Q: What is the target?

A: It is a DUF2577 domain-containing protein from Bacillales, or possibly one domain of it.

Q: Here is the target's sequence: MNIFRETLTANLEEIVKINSYNTTILNVGPADIFVNFDETATVESLLIPPNMGRTFNFSDRLIKNVHVISDKETLVQIDGMR

The starting binder is this antibody Fv: VH: EVQLVESGGGLVQPKGSLKLSCAASGFDLEYVRMNWVRQAPGKGLEWVARILTKSRDYVTYYADSVKDRFTISRDDSQSMLYLQMNNLKTEDTAMYYCVRGQVQYWGQGTSVTVSS VL: DIQMTQSPASLSASVGETVTITCRASGNIGKGVAWFQQKQGKSPQLLVYNINTLNDGVPSRFSGSGSGTQYSLKINSLQPEDFGSYYCQHYWSPPWTFGGGTKLEIK

Predicted structure:
Amino acid sequence: MNIFRETLTANLEEIVKINSYNTTILNVGPADIFVNFDETATVESLLIPPNMGRTFNFSDRLIKNVHVISDKETLVQIDGMR
Amino acid sequence: EVQLVESGGGLVQPKGSLKLSCAASGFDLEYVRMNWVRQAPGKGLEWVARILTKSRDYVTYYADSVKDRFTISRDDSQSMLYLQMNNLKTEDTAMYYCVRGQVQYWGQGTSVTVSS
Amino acid sequence: DIQMTQSPASLSASVGETVTITCRASGNIGKGVAWFQQKQGKSPQLLVYNINTLNDGVPSRFSGSGSGTQYSLKINSLQPEDFGSYYCQHYWSPPWTFGGGTKLEIK
């Protein structure tokens, strides 16, 4: 089981390899995260607020990487690297 | 409050060994990448080693100047970071800092002197 | 390996002057650039990270800028407490190297 679980560095994009048709992204907190798939994440990307998780299913597209950024340190967990 | 407290420095002979420790508090060490950075007297800063998190399989990186002589390790359950230094050289004389994450939090340092 | 070439190595200035310290990266480092201040006998203190983000508690007279391979730290209206050594660092890829440092002295 491969789970990415780290505290992000403020304003530094993290790129997490998943190679999957689905992924679950959990923002443990305390700051917002912004996510994208195979593309750079910016503050205009999809927002996941603290204490929230989202599952993404891509029916016909293999996603290689989750890109994630936050403006403050925040703990994230990303699953789908199985 | 994030705190990093280094210890274990001292005077050691060339070819000797020393193990540095860094006690971390105010955060869960398990989820954070950690580093050692050193500064020789009157010189600039030199990154020495990094160890990644459990979710990154504790992968380690070393500067060429210390590779195969130094070993970075961590004990997340005790919130400790370590630097095992073997085959020490006079060039290893420096203040050694424990550094959290990419750049944000620095300890006060522990002094290592390698001299005959 | 990406090297940070910091200039100048030393700089003399008077209180109230504006100074600029530069770092050139030997390759692309994205936004992974930080600047540190070190006063004699003390640990380095983070001033600026991700090119231009001020660390908490850092006075607004400090600013960072840059893109590509050229990066700068600017200190407006120098104060007595600003004299000391300054270092840049990249944290893009291993090894995570520092610039050679700039000693900022009172003229």
């Amino acid at each position: 089981m491969n789970i990415f679980r780290e505290t992000l560095t403020a304003n530094l994009e993290e790129i997490v390899k998943i190679n999957s048709y689905n992924t679950t992204i959990l923002n443990v907190g305390p700051a917002d995260i912004f996510v994208n798939f195979d593309e750079t994440a910016t503050v205009e990307s999809l927002l996941i607020p603290p204490n929230m998780g989202r599952t993404f299913n891509f029916s016909d597209r293999l996603i290689k990487n989750v890109h994630v950024i936050s403006d403050k340190e925040t703990l994230v967990q990303i699953d789908g690297m199985r | 409050e994030v705190q990093l407290v280094e210890s274990g420095g001292g005077l050691v002979q060339p070819k000797g060994s020393l193990k540095l420790s860094c006690a971390a508090s105010g955060f869960d060490l398990e989820y954070v990448r950690m580093n050692w950075v050193r500064q020789a007297p009157g010189k600039g800063l030199e990154w020495v080693a990094r160890i990644l998190t459990k979710s990154r399989d504790y992968v380690t990186y070393y500067a060429d100047s210390v590779k195969d002589r130094f070993t970075i390790s961590r004990d997340d359950s005790q919130s400790m970071l370590y630097l095992q230094m073997n085959n020490l050289k006079t060039e290893d004389t420096a203040m050694y800092y424990c550094v959290r994450g990419q750049v944000q939090y620095w300890g006060q340092g522990t002094s290592v002197t390698v001299s005959s | 390996d990406i090297q940070m070439t910091q200039s100048p190595a030393s700089l003399s200035a008077s209180v109230g002057e504006t100074v600029t310290i530069t770092c050139r990266a030997s390759g692309n480092i994205g936004k992974g650039v930080a600047w540190f201040q070190q006063k004699q006998g003390k640990s380095p203190q983070l001033l600026v990270y991700n090119i231009n983000t001020l660390n908490d508690g850092v006075p607004s007279r400090f600013s960072g800028s840059g893109s590509g391979t050229q990066y700068s730290l600017k200190i407006n209206s120098l104060q007595p407490e600003d004299f000391g050594s300054y270092y840049c660092q990249h944290y893009w890829s291993p090894p995570w190297t520092f610039g050679g440092g700039t000693k900022l002295e009172i003229k």

Where is the site?

A: It covers target strand residues 4–7, 14–16 and 75, along with loop residues 3, 9–12 and 73. Binder residues carry a VH or VL label, and numbering is sequential along each chain. All the structures and effects discussed here are computed predictions, not measurements.

Q: VL Thr53, in CDR-L2, only grazes target Asn11. Tell me plainly whether VL T53F is predicted to help or harm binding.

A: It helps, and is carried forward. The phenylalanine rests against Asn11, probably because its larger ring spans a gap that threonine leaves open.

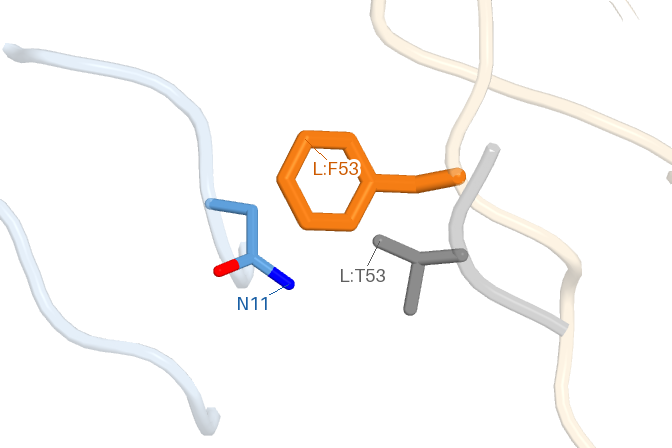
VL T53F beside target Asn11, with the old side chain gray, the new one orange and the target's residues blue. Throughout, dashed lines are the polar contacts of just the one model drawn; the description keeps to bonds found in a majority of the models.

Q: In CDR-H3, VH Gly101 has no steady contact and VH Gln102 lies against target Thr9 and Leu12. VL Gly32, in CDR-L1, also lacks a steady contact. How does VH G101D/Q102Y with VL G32Y alter the interaction?

A: The predicted interaction is enhanced, and all three stay. VH Asp101 brushes Thr9, while VH Tyr102 meets Leu12 and Glu14, hydrogen-bonding to the latter. VL Tyr32 covers Leu12 and bonds to the Glu13 backbone, and VH Tyr105 gains a hydrogen bond to Glu73. Enclosing the leucine with rings plausibly helps, but this variant cannot separate the contributions.

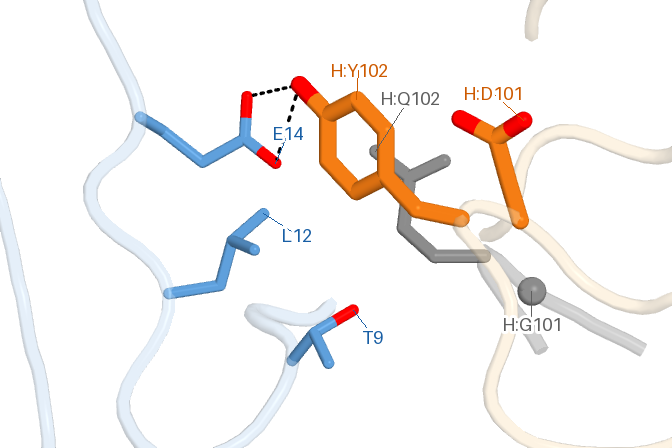
VH G101D/Q102Y with target Thr9, Leu12 and Glu14.

Q: VH Arg33, in CDR-H1, forms salt bridges with target Glu6 and Glu14. Would dropping VH R33K mean missing a better binder?

A: Yes, keep it; predicted binding improves, making this the best design so far. Lysine retains both bridges, and VH Arg56 gains a hydrogen bond to the Ile15 backbone. The smaller charged group may give that arginine room to settle.

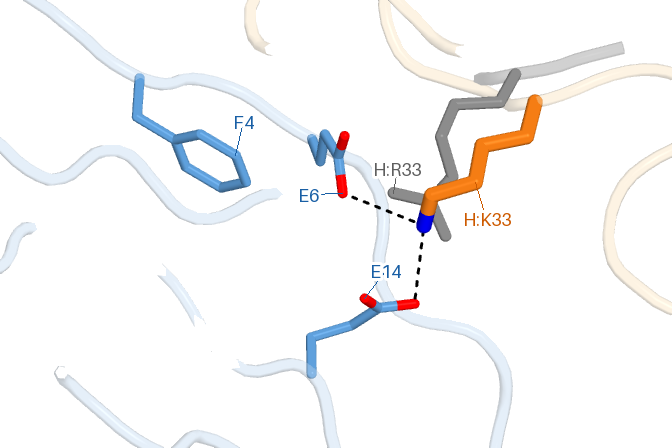
VH R33K with target Phe4, Glu6 and Glu14.

Q: VL Tyr32 sits against target Leu12. Is predicted binding stronger or weaker with VL Y32E?

A: Much weaker, so the tyrosine stays. Glutamate hardly reaches Leu12, and a charged group is probably a poor substitute for a ring beside this nonpolar side chain.

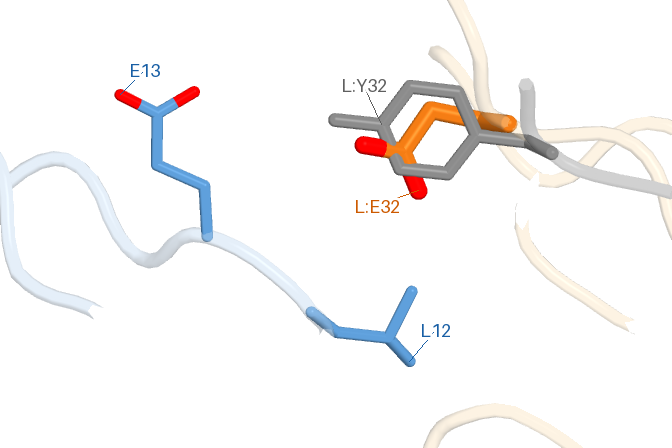
VL Y32E with target Leu12 and Glu13.

Q: VH Arg100, in CDR-H3, makes a salt bridge with target Glu73. True or false: relative to the best design so far, VH R100H would favor binding.

A: False; it is predicted to disfavor binding strongly, and is set aside. Histidine, shorter and mostly neutral, only skims Glu73. VH Tyr31 gains a hydrogen bond to Arg5, but those from VH Tyr102 to Glu14 and VH Tyr105 to Glu73 disappear. The salt bridge may therefore also help position the loop.

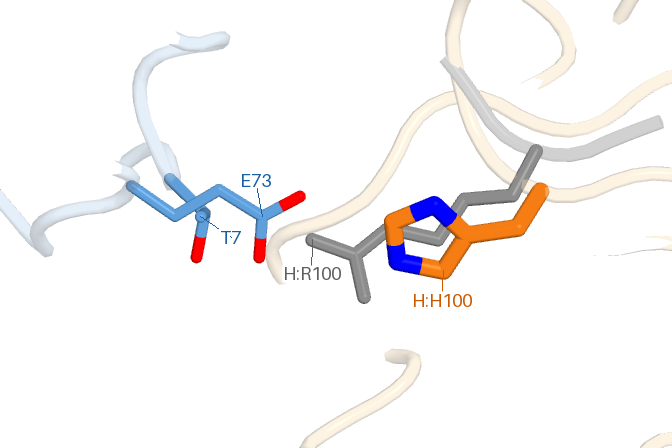
VH R100H with target Thr7 and Glu73.

Q: VL Tyr91, in CDR-L3, also leans on target Leu12. Does VL Y91W help or harm?

A: It harms predicted binding and is not kept. Tryptophan finds no stable target contact, although VH Tyr31 picks up a hydrogen bond to Arg5. The bulkier double ring probably cannot fit where tyrosine does.

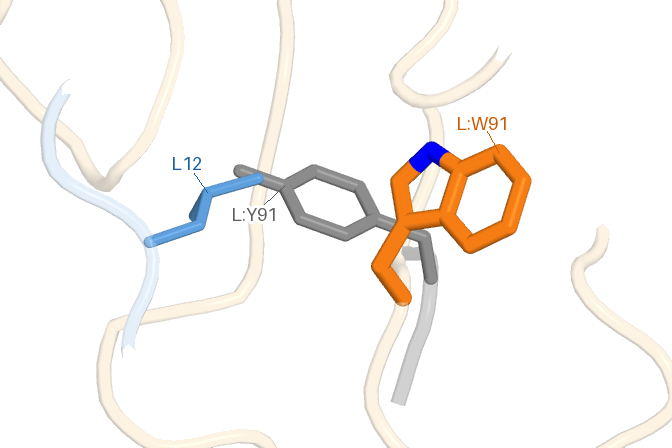
VL Y91W with target Leu12.

Q: VH Thr53, in CDR-H2, touches target Glu6 and hydrogen-bonds to it. What does VH T53I do to the interaction?

A: The modelled interaction is diminished, so threonine remains. Isoleucine still touches Glu6 but has no hydroxyl to offer it, which likely explains part of the cost. VH Ser55 also loses its bond to the Arg5 backbone, and VH Asp101 ends up near the similarly charged Glu14.

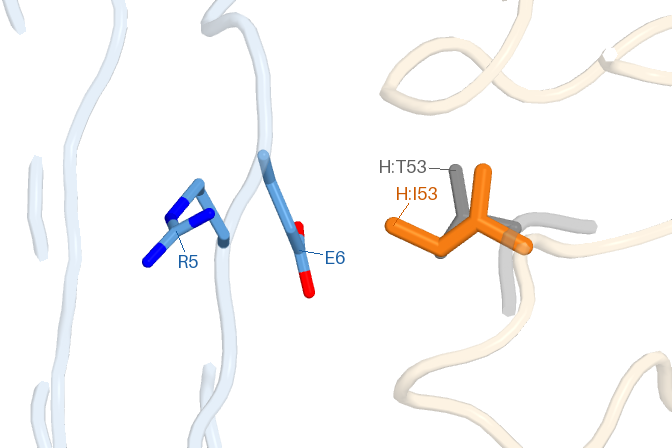
VH T53I with target Arg5 and Glu6.

Q: VH Asp101 makes only glancing contact with target Thr9. Would I miss a better binder by skipping the reversion VH D101G?

A: No, drop it; predicted binding declines. Glycine has no steady contact, and the hydrogen bonds from VH Arg56 to the Ile15 backbone and VH Tyr105 to Glu73 are lost. Aspartate's own contact hardly explains its value; it may hold CDR-H3 in shape better than flexible glycine.

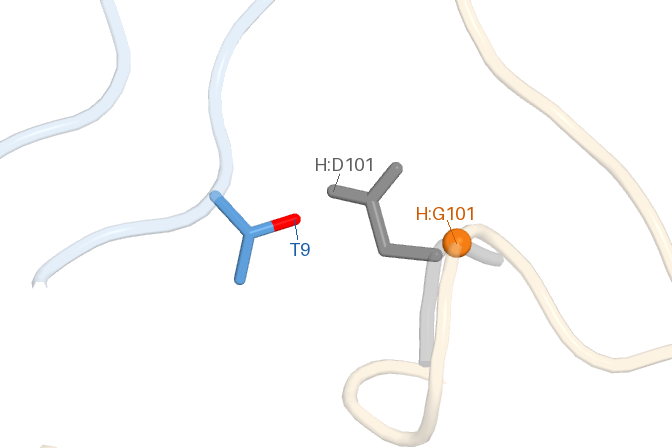
VH D101G with target Thr9.

Q: VH Arg56, in CDR-H2, lies against target Phe4 and Glu6, forms salt bridges with Glu6 and Glu14, and bonds to the Ile15 backbone. Pick the word for binding with VH R56Q: stronger or weaker?

A: Weaker, by a wide predicted margin, so arginine stays. Glutamine preserves the packing but neither the salt bridges nor the backbone bond. Packing alone seems insufficient at this acidic patch.

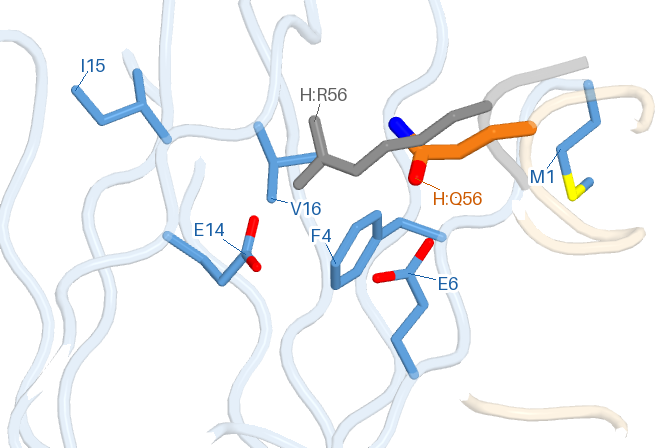
VH R56Q with target residues including Phe4, Glu6, Glu14 and Ile15.

Q: Return to VL Tyr32 and its contact with target Leu12. True or false: VL Y32I would favor binding.

A: False; predicted binding falls sharply, and the substitution is discarded. Isoleucine still meets Leu12, so the contacts do not explain the loss. Taken with the glutamate result, it suggests that tyrosine's shape or hydroxyl matters beyond simple hydrophobicity.

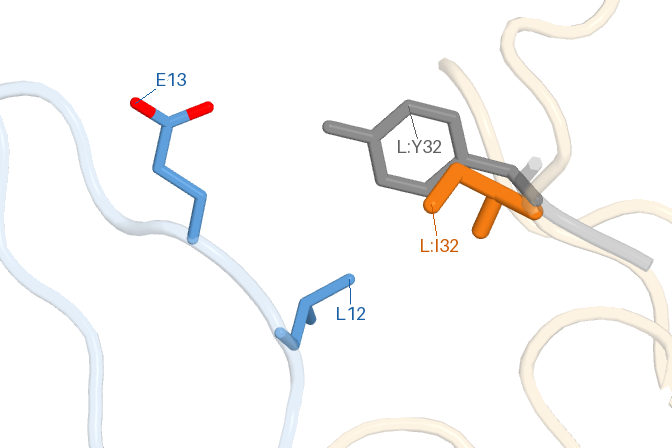
VL Y32I with target Leu12 and Glu13.

Q: VL Y91L replaces the CDR-L3 tyrosine resting on target Leu12. Plainly, does it help or harm?

A: It harms predicted binding greatly, so tyrosine is retained. The new leucine makes no lasting target contact, and VH Tyr102 loses its hydrogen bond to Glu14. Since tryptophan also loses the Leu12 contact, this position appears to need tyrosine's particular dimensions.

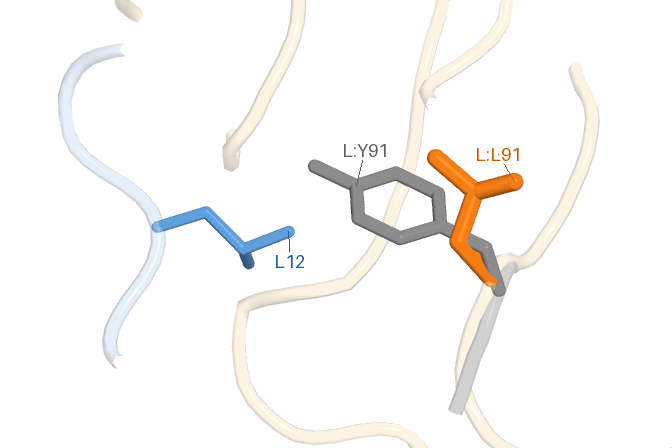
VL Y91L with target Leu12.

Q: VH Tyr31, in CDR-H1, contacts target Arg5, Glu6 and Leu75 and pairs backbone to backbone with Thr7. VL Asn50, in CDR-L2, bonds to the Asn11 backbone and, like VL Tyr91, touches Leu12. How does VH Y31T with VL N50D/Y91L change the interaction?

A: The predicted interaction is greatly diminished, and none of these is kept. The binder cannot be placed reliably on the target, so the new contacts are unknown. VL Y91L is damaging alone and might be enough to explain this; the other two cannot be judged separately.

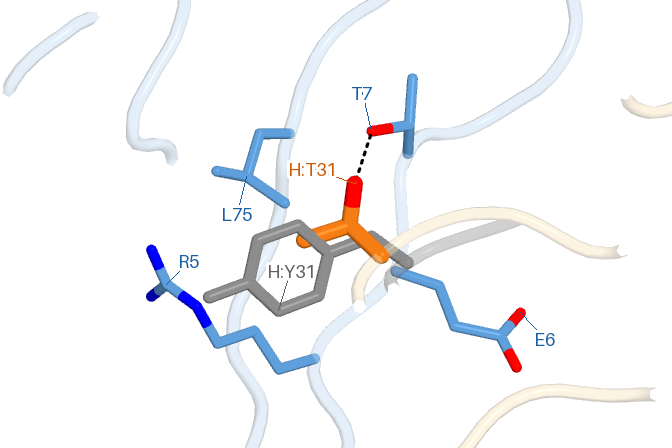
VH Y31T with target Arg5, Glu6, Thr7 and Leu75.

Q: VL Tyr49, a framework residue, lies against target Asn11 and hydrogen-bonds to it. If I leave VL Y49H off the panel, do I miss a better binder?

A: No, leave it off; binding is expected to decline. Histidine merely brushes Ala10, and VL Asn50 loses contact with Leu12. The shorter side chain probably cannot reach Asn11.

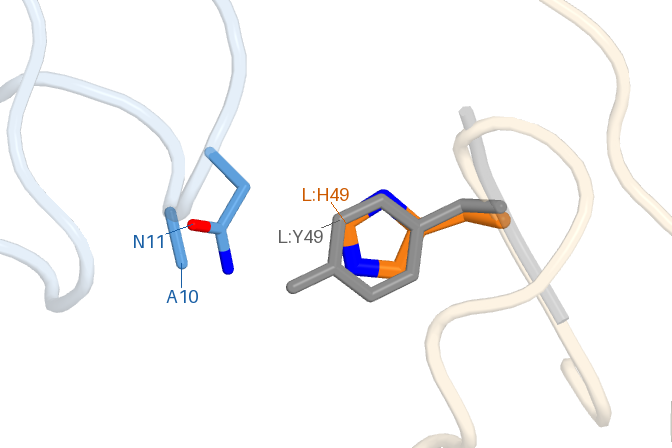
VL Y49H with target Ala10 and Asn11.

Q: VH R56K puts lysine in place of the arginine engaging target Phe4, Glu6, Glu14 and Ile15. Stronger or weaker?

A: Far weaker in the prediction, so arginine remains. Lysine keeps the Phe4 contact, the Glu14 bridge and the Ile15 bond, but loses Glu6, while VH Tyr102 loses its bond to Glu14. Charge alone seems inadequate: arginine's broad guanidinium group is probably what spans both glutamates.

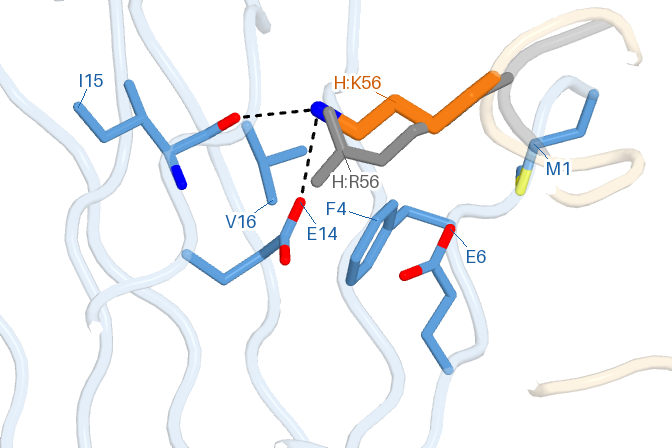
VH R56K with target residues including Phe4, Glu6, Glu14 and Ile15.

Q: In CDR-H1, VH Asp28 has no steady target contact, and VH Val32 rests on target Thr7. True or false: VH D28P/V32H would favor binding over the best design so far.

A: True, as modelled, and both are carried forward. VH His32 rests on Thr7, VH Pro28 has no steady contact, and VH Tyr105 loses its bond to Glu73, so the contacts do not explain the gain. Proline may stiffen the loop, or histidine may fit better, but neither is tested alone.

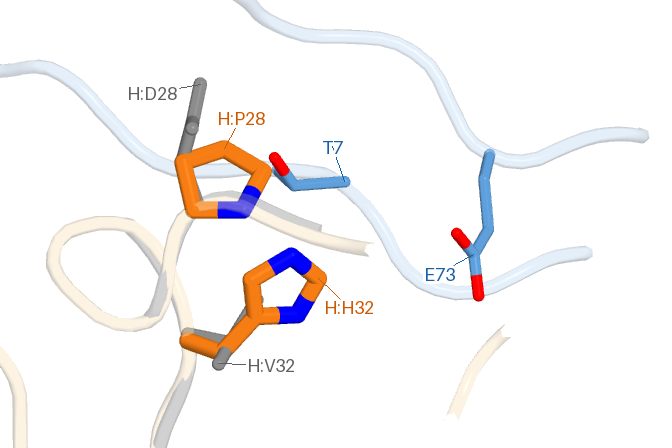
VH D28P/V32H with target Thr7 and Glu73.

Q: VH Ser55, in CDR-H2, touches target Phe4 and hydrogen-bonds to the Arg5 backbone. Does VH S55A help or harm?

A: It harms predicted binding, so serine stays. Alanine keeps the Phe4 contact but loses the hydrogen bond, which points to the hydroxyl as the useful part.

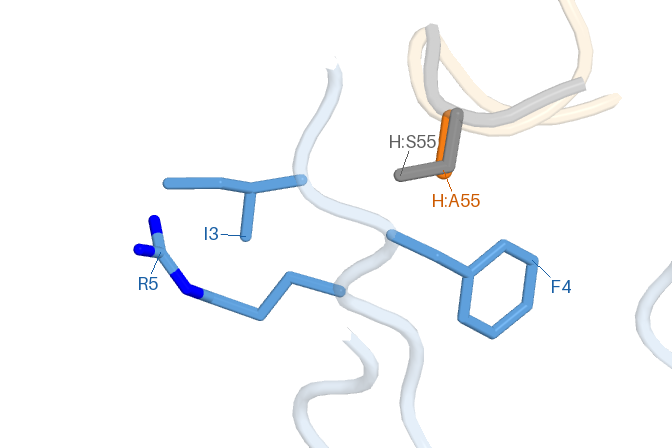
VH S55A with target Ile3, Phe4 and Arg5.

Q: Which design is best overall?

A: The one carrying VH D28P/V32H/R33K/G101D/Q102Y and VL G32Y/T53F. It is predicted to bind far better than the start, and its interface is modelled with confidence.

Its sequence is: VH: EVQLVESGGGLVQPKGSLKLSCAASGFPLEYHKMNWVRQAPGKGLEWVARILTKSRDYVTYYADSVKDRFTISRDDSQSMLYLQMNNLKTEDTAMYYCVRDYVQYWGQGTSVTVSS VL: DIQMTQSPASLSASVGETVTITCRASGNIGKYVAWFQQKQGKSPQLLVYNINFLNDGVPSRFSGSGSGTQYSLKINSLQPEDFGSYYCQHYWSPPWTFGGGTKLEIK

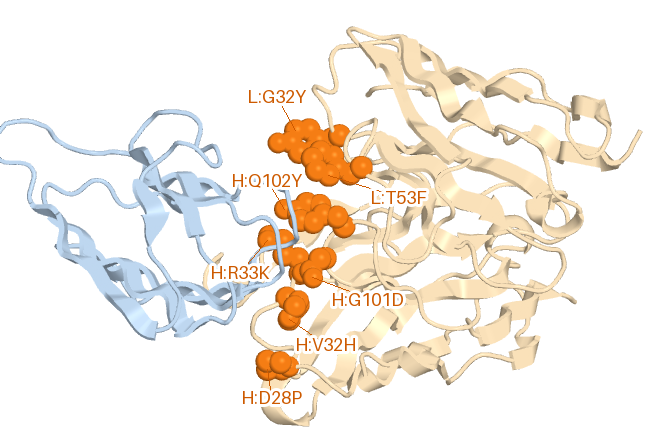
The whole final complex, with the target pale blue, the binder pale orange and side chains that differ from the start as orange spheres.

Q: What does this target want from a binder?

A: The predictions favor positive charges facing its glutamates, with the side chain suited to each position: lysine at VH 33 and arginine at VH 56 for Glu6 and Glu14, and arginine at VH 100 for Glu73. They also favor small hydroxyl-bearing residues, with VH Thr53 bonding to Glu6 and VH Ser55 to the Arg5 backbone.

Around the target's loop they favor aromatic rings: tyrosines at VL 32, VL 91 and VH 102 surround Leu12, while VL Tyr49 and VL Phe53 meet Asn11. VH Tyr31 and VL Asn50 add bonds to the target's backbone, though their separate worth, like that of VH Tyr102, is untested. VH Asp101, despite ending up near Glu73, and the VH Pro28/His32 pair are also preferred, perhaps for loop shape.

The predictions argue against shortening or neutralizing the arginines at VH 56 and 100, removing the CDR-H2 hydroxyls at VH 53 and 55, or replacing the contacting VL tyrosines, even with the other rings or hydrophobic side chains tried here.